The target is a bacterial CDGSH iron-sulfur domain-containing protein.

Target sequence: MLPVASHRAKPTTHREGSRVDKPTITPKTNGPYIIQGPVRLVDPEGKEFPAKGDVIALCRCGQSSNKPFCDGTHGKVGFQSTCKAP

Starting minibinder sequence: SLLNEENLPPQSDQLVDMLAKNPPKSAEKARKKAEKEAKTDPAAARLAKALKKLVKAMKKGKKKDIKKAKKAMKKIPGRNANRILLEAIPW

Structure prediction before any mutation:
Amino acid sequence: MLPVASHRAKPTTHREGSRVDKPTITPKTNGPYIIQGPVRLVDPEGKEFPAKGDVIALCRCGQSSNKPFCDGTHGKVGFQSTCKAP
Amino acid sequence: SLLNEENLPPQSDQLVDMLAKNPPKSAEKARKKAEKEAKTDPAAARLAKALKKLVKAMKKGKKKDIKKAKKAMKKIPGRNANRILLEAIPW
């Protein structure tokens, strides 16, 4: 029910409760994807990885020895990548 | 919505492990930040104590003591503790 009332700016703020709960995913410059907030991390068959806590770092360089998790190898291989939003 | 110790997110095992893989200065950076916040955050005070032990163990190369300090850090819950570790790691 969007009020068509141009004069009825009711502050029914559906300020999106669901967006407050979204995790943040940040591609770290020259590093991993950092995920902050609650997620389920699953393999291709839907089985959950044992990722304790609300911060997870995922391999972006493709060279981790413990995929999908970052293990620091991006630094060793000189991984170079900068992601900027448009 | 409001988190107390019973509802705080657990410590990220990956952050603890990654910090310990780096040279001791990363753990020292985390310790200094945790000490700065310890006045207003009991979890930060606990983290600072564990990081002090971790730094000492790392400088001496004592693998058993490193494992013990990491285990203590993994028991410290809280979004703030995870943030301190995340910011200290030289990703």
């Amino acid at each position: 029910m969007l009020p068509v009332a141009s004069h009825r700016a009711k502050p029914t703020t559906h300020r999106e409760g669901s967006r407050v709960d979204k995790p943040t995913i940040t591609p770290k410059t020259n590093g991993p994807y950092i995920i902050q907030g609650p997620v389920r991390l699953v393999d291709p068959e839907g089985k959950e990885f044992p990722a304790k806590g609300d911060v997870i770092a995922l391999c972006r360089c493709g060279q981790s020895s413990n995929k999908p998790f970052c293990d620091g190898t991006h630094g060793k291989v000189g991984f170079q990548s900068t992601c900027k939003a448009p | 919505s409001l988190l107390n110790e019973e509802n705080l997110p657990p410590q990220s095992d990956q952050l603890v492990d990654m910090l310990a893989k780096n040279p001791p200065k990363s753990a020292e950076k985390a310790r200094k930040k945790a000490e700065k916040e310890a006045k207003t955050d009991p979890a930060a005070a606990r983290l600072a104590k564990a990081l002090k032990k971790l730094v000492k163990a790392m400088k001496k190369g004592k693998k058993k003591d490193i494992k013990k300090a990491k285990k203590a850090m993994k028991k410290i819950p809280g979004r703030n503790a995870n943030r301190i570790l995340l910011e200290a790691i030289p990703w």

All structures and effects described here come from computation, not from experiment.

Problem: What happens when the binder receives the swaps Q11->D/W91->R?

Solution: The modelled interaction gets much weaker, and no reliable bound arrangement emerges. Binder loop residue Q11 only grazes target K52 and G53. At the binder's C-terminus, W91 rests against target K28, P32, I34, A57 and C70, and its backbone hydrogen-bonds to target H74. Replacing that broad ring with a charged chain is the likelier cause, though this round cannot separate the swaps. The starting sequence remains the working design.

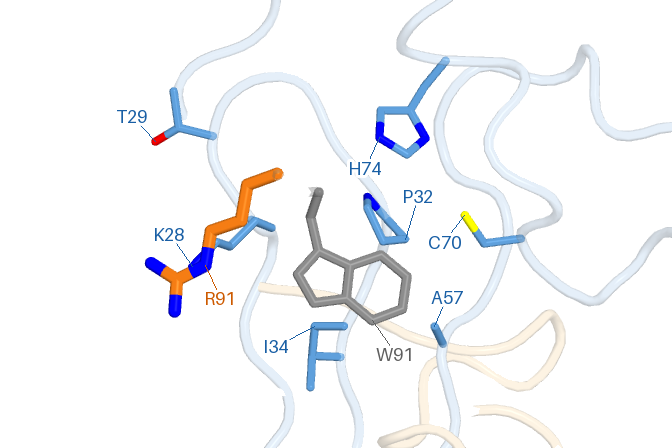
W91->R is laid onto the earlier pose near target K28, P32, I34, A57, C70 and H74, with the old side chain gray, the new one orange and target residues blue. In every panel, a dashed line is a polar contact in that particular model; some don't hold up in repeat predictions, and the text doesn't count them.

Problem: How does the binder respond to S12->L, in the loop before its first helix?

Solution: This swap greatly weakens the modelled interaction. Binder S12 hydrogen-bonds to the backbone of target V55, while the leucine variant cannot be placed with confidence. Leucine is bulkier and has no hydroxyl, so this spot may need a small polar side chain.

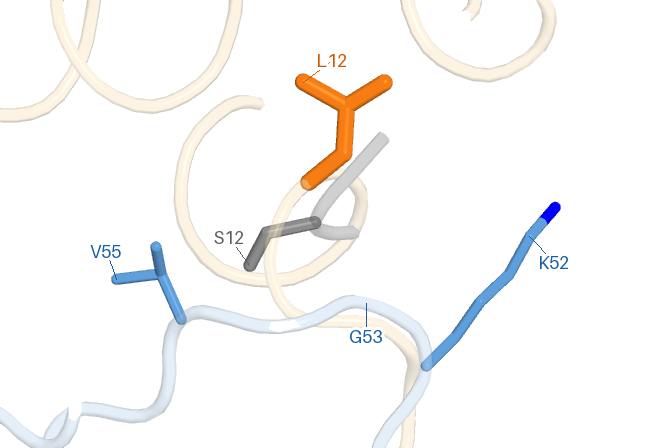
S12->L is overlaid on the earlier pose beside target K52, G53 and V55.

Problem: What does leucine do one position earlier, as Q11->L?

Solution: The modelled interaction stays about the same, so the working design keeps Q11. Glutamine brushes target K52 and G53, and leucine brushes only K52. Elsewhere, binder S12 gains packing against target V55 and binder D13 gains a backbone hydrogen bond with target K52, while the salt bridge from binder R79 to target D54 disappears. These changes may offset each other.

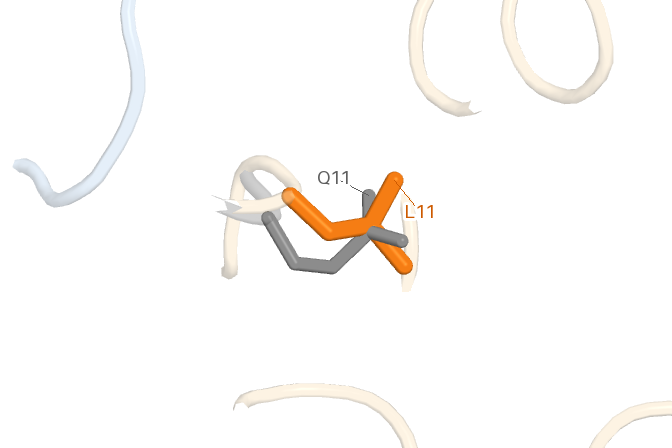
Q11->L is shown with no target residue close enough to draw.

Problem: What is the effect of L15->P in the binder's first helix?

Solution: The result is a far weaker modelled interaction. Binder L15 sits against target V55, and with proline there is no dependable pose. Proline lacks the backbone NH that helices use for hydrogen bonding, so it probably distorts the helix as well as removing a hydrophobic contact.

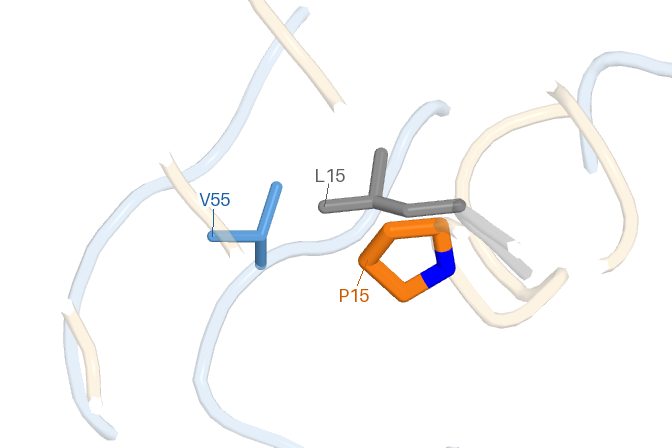
L15->P is superimposed on the earlier pose next to target V55.

Problem: How does W91->Q play out at the binder's tail?

Solution: The modelled interaction weakens sharply, leaving the binder's placement uncertain. Glutamine could in principle keep the backbone bond to target H74, but its small polar amide is unlikely to cover the surface around target P32, I34 and A57 as tryptophan does. This time the loss belongs to position 91 alone.

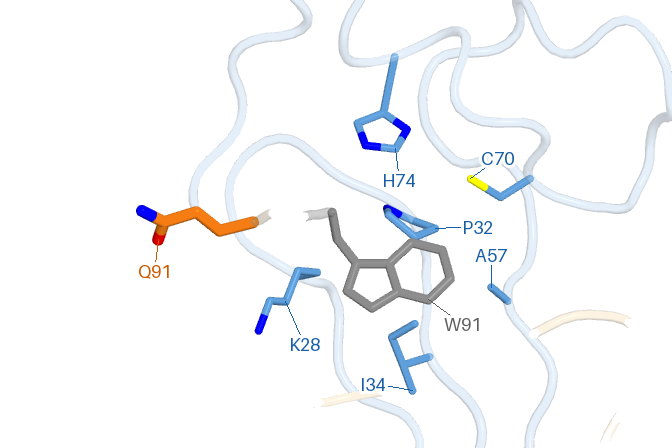
W91->Q is laid onto the earlier pose among target K28, P32, I34, A57, C70 and H74.

Problem: What follows from L15->Q?

Solution: The modelled interaction gets weaker. Glutamine suits a helix and still lies against target V55, as leucine does, which may be why it costs less than proline. Its polar end is probably a poorer partner for valine's methyl groups, so a contact can persist and still be worth less.

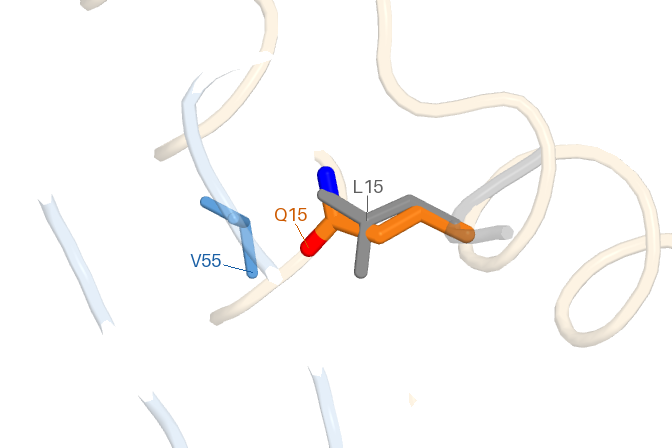
L15->Q appears beside target V55.

Problem: What do the neighbouring helix swaps Q14->F/L15->H do together?

Solution: They make the modelled interaction much weaker, with no trustworthy pose. Binder Q14 hydrogen-bonds to the backbones of target A57 and C70 and nestles against target A57 and F69. A phenylalanine side chain cannot make those bonds, and histidine offers target V55 a more polar partner than leucine. Either swap could be responsible.

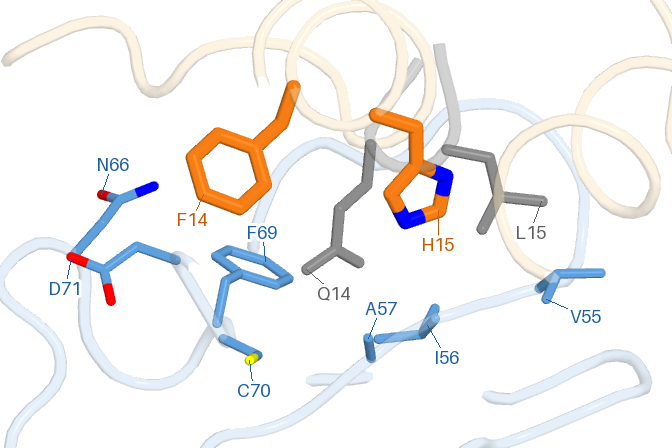
Q14->F/L15->H is shown with target residues including V55, A57, F69 and C70.

Problem: Where does D13->P/K21->E, also in the first helix, take the design?

Solution: It leads to a weaker modelled interaction. Binder D13 leans on target K52, which proline hardly reaches. Binder K21 skims target D71, whereas glutamate makes no lasting contact. Reduced packing and repulsion between acidic side chains are both plausible, and the pairing leaves their shares unknown.

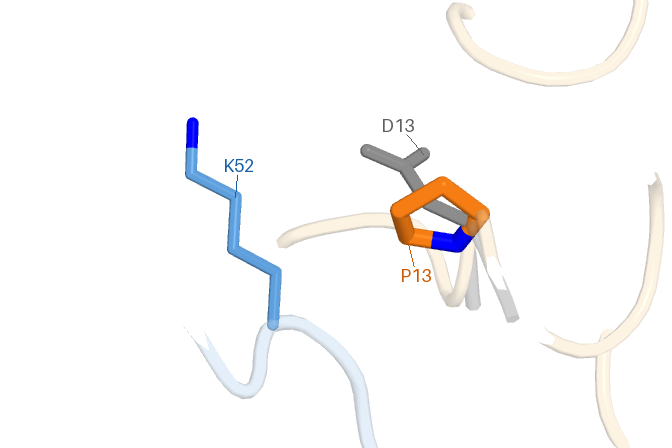
D13->P is drawn next to target K52.

Problem: What comes of M18->H/N82->F, in the binder's first and fifth helices?

Solution: The modelled interaction becomes far weaker, and the complex has no convincing arrangement. Binder M18 lies across target C70, D71 and G72, and binder N82 hydrogen-bonds to target D54. Histidine may fit less well than flexible methionine, while phenylalanine trades a hydrogen-bonding amide for bulk. Neither effect is isolated.

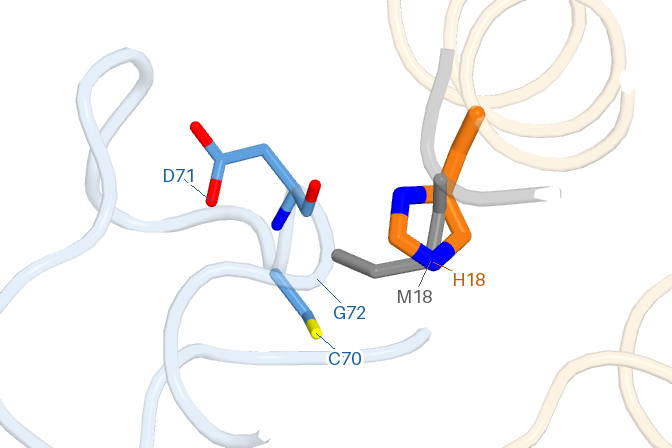
M18->H is shown against target C70, D71 and G72.

Problem: How does the binder fare with K21->Q/L86->F?

Solution: Its modelled interaction is much weaker, and its position on the target becomes unclear. Binder L86, in the fifth helix, fits against target I34, Q36 and V55, while binder K21 has only a glancing contact with target D71. Crowding by the larger ring at 86 seems the more likely explanation, though the other swap may contribute.

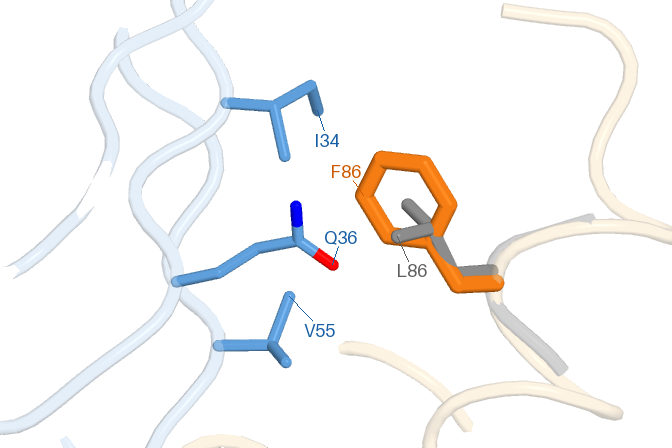
L86->F is overlaid on the earlier pose near target I34, Q36 and V55.

Problem: What does Q14->F do on its own?

Solution: Alone, it is enough to weaken the modelled interaction greatly. The ring touches target A57 and C70, but glutamine's hydrogen bonds to their backbones are gone. Binder M18 also loses its packing with target C70, and binder W91 loses its packing with target A57 and C70. The ring appears to disturb its neighbours as well as removing a polar anchor.

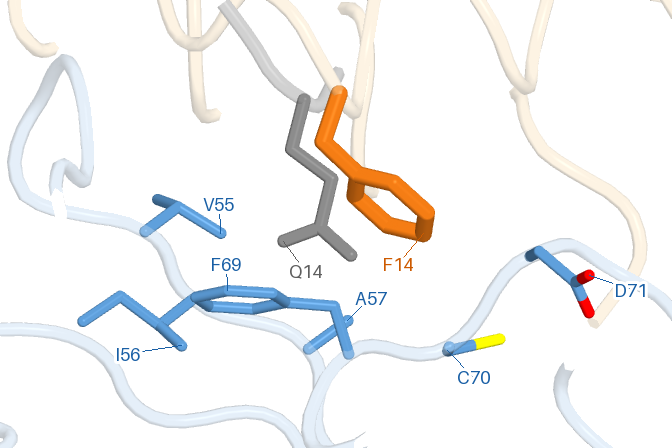
Q14->F appears among target V55, I56, A57, F69, C70 and D71.

Problem: What happens with the polar swaps P9->N/L86->S?

Solution: The modelled interaction gets far weaker. Binder loop residue P9 rests on target D54, but asparagine finds no steady partner. Serine at 86 only grazes target I34 and V55, which leucine covers, and binder M18 slips off target C70. Lost nonpolar packing at either swapped site could account for the result.

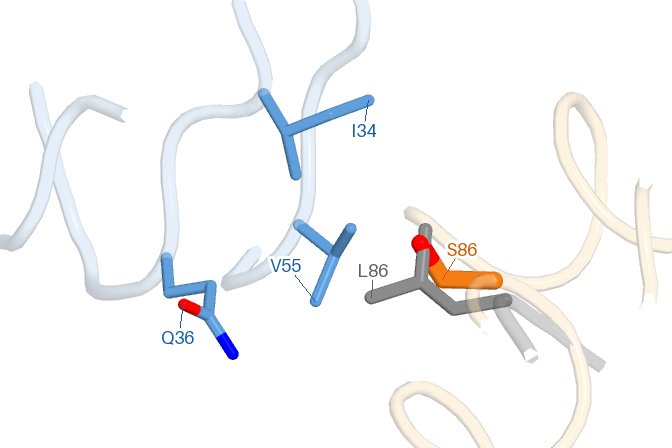
L86->S is shown facing target I34, Q36 and V55.

Problem: What if the amide at binder position 14 is shortened, as Q14->N?

Solution: A much weaker modelled interaction follows, without a reliable pose. Asparagine has the same amide on a chain one carbon shorter. Reach therefore seems to matter as much as chemistry for bonding to the backbones of target A57 and C70.

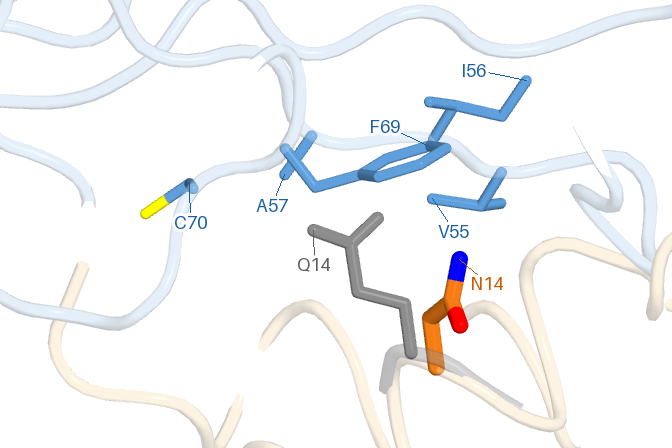
Q14->N is laid onto the earlier pose with target V55, I56, A57, F69 and C70.

Problem: How do the beta-branched replacements D13->T/L86->V behave?

Solution: They leave the modelled interaction far weaker, and the binder shifts on the target. Threonine loses the contact with target K52, and valine keeps target V55 but misses I34 and Q36. In the binder's loop, P9 leaves target D54, P10 leaves target G53, and S12 loses its bond to target V55. Both new residues are short and less suited to helices than leucine, but which drives the shift is unresolved.

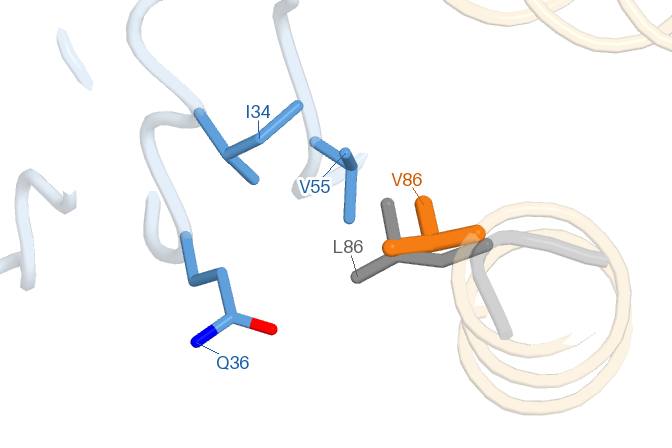
L86->V is drawn with target I34, Q36 and V55.

Problem: What does D13->Y do at the start of the first helix?

Solution: The modelled interaction gets stronger, and this variant becomes the working design. Tyrosine keeps the packing against target K52 and adds a backbone-to-backbone hydrogen bond with it. Binder S12 gains a bond to the backbone of target D54 and packing with target V55, while binder M18 loses target C70. The ring may lie well along the lysine's hydrocarbon stem and help seat the loop. The backbone bond to K52 is probably not the whole reason, since it also appears with Q11->L.

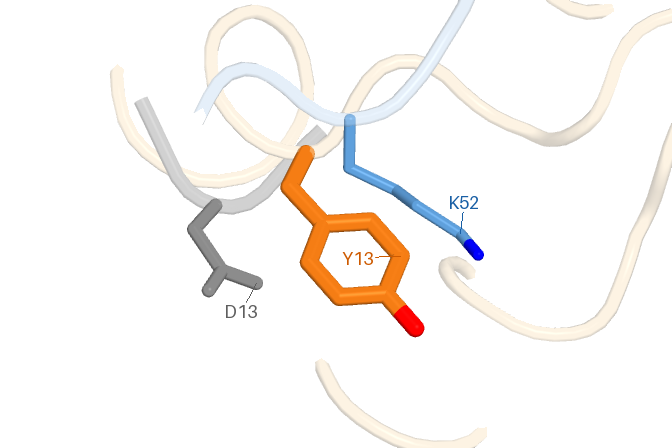
D13->Y appears alongside target K52.

Problem: With Y13 in the binder, what is the effect of W91->G?

Solution: The modelled interaction weakens drastically, and no credible pose remains. Glycine has no side chain to lay on the target surface around P32, I34 and A57. Together with the arginine and glutamine variants, this suggests that the binder depends on tryptophan's large, flat ring.

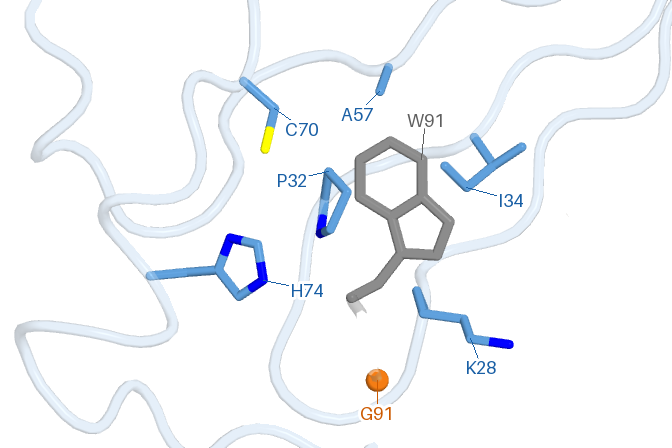
W91->G is superimposed on the earlier pose near target K28, P32, I34, A57, C70 and H74.

Problem: What do the binder loop swaps E5->D/Q11->A bring?

Solution: They strengthen the modelled interaction, and both join Y13 in the working design. Position 5 has no steady target contact before or after, and alanine brushes target K52 and G53 just as glutamine does. Binder M18 regains target C70, binder N82 trades its bond to target D54 for packing on target V55, and binder S12 loses its bond to the target D54 backbone. These contacts do not clearly explain the gain, and neither swap can claim it alone.

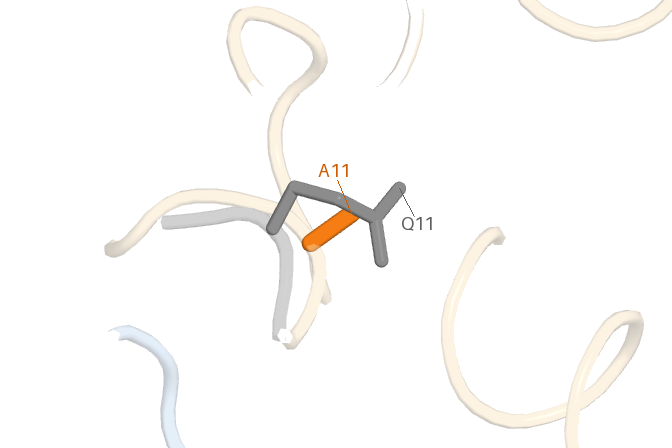
Q11->A is shown without target residues, as none is near enough to draw.

Problem: How does the working design take P9->L/M18->F?

Solution: The modelled interaction turns much weaker. Leucine keeps proline's contact with target D54. Phenylalanine still meets target D71 and G72 but misses C70. Binder K21 loses the hydrogen bond it makes to the target D71 backbone in the working design, although binder N82 recovers its bond to target D54. A rigid ring may follow this target loop less well than methionine, but the loss of proline could also matter.

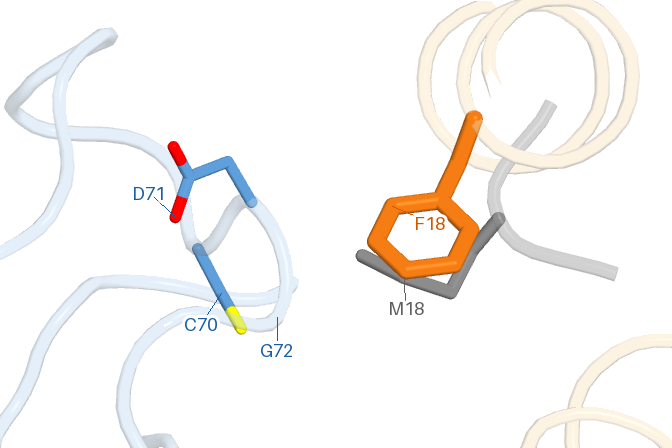
M18->F is drawn beside target C70, D71 and G72.

Problem: What results from Q14->M/L86->K?

Solution: The pair gives a far weaker modelled interaction and no secure placement. Methionine has roughly glutamine's length but lacks the amide that bonds to target A57 and C70. Lysine would bring a charge to hydrophobic target I34 and V55. Either mismatch might be enough, and neither swap is kept.

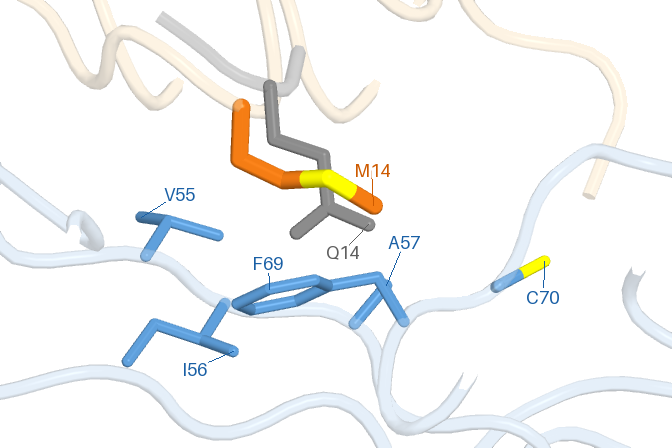
Q14->M is overlaid on the earlier pose among target V55, I56, A57, F69 and C70.

The best design overall carries E5->D/Q11->A/D13->Y. Its modelled interaction is much stronger than that of the starting binder, and its interface is predicted with confidence.

Final sequence: SLLNDENLPPASYQLVDMLAKNPPKSAEKARKKAEKEAKTDPAAARLAKALKKLVKAMKKGKKKDIKKAKKAMKKIPGRNANRILLEAIPW

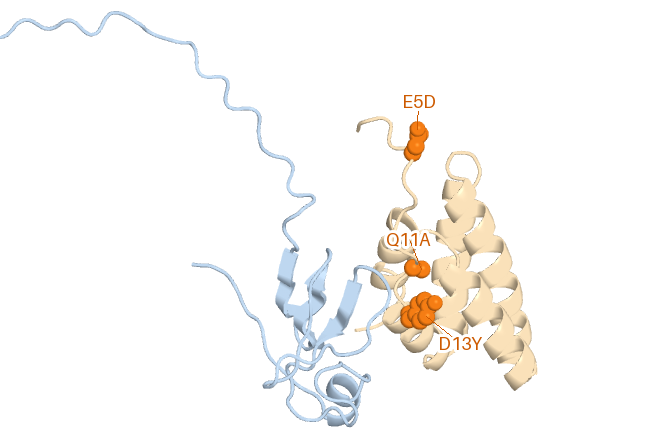
The whole final complex shows the target in pale blue, the binder in pale orange and the side chains changed by E5->D/Q11->A/D13->Y as orange spheres.

For this target, the predictions favor a binder that combines hydrophobic cover with well-placed hydrogen bonds to the target's backbone. Binder position 91 calls for tryptophan, spread over target K28, P32, I34 and A57. Position 14 calls for glutamine, long enough to bond to the backbones of target A57 and C70, and position 12 for a small serine that bonds to target V55. Leucine at 15 supplies a nonpolar partner for that same valine, and tyrosine at 13 is preferred over aspartate beside target K52, despite aspartate's complementary charge.

On the less certain evidence of paired swaps, the predictions also favor binder L86 against target I34, Q36 and V55, flexible M18 along target C70 to G72, and the combination of D5 and A11 in the binder's loop. They argue against proline or a polar residue at 15, bulk at 12, a ring or a shorter amide at 14, and giving up the aromatic side chain at 91.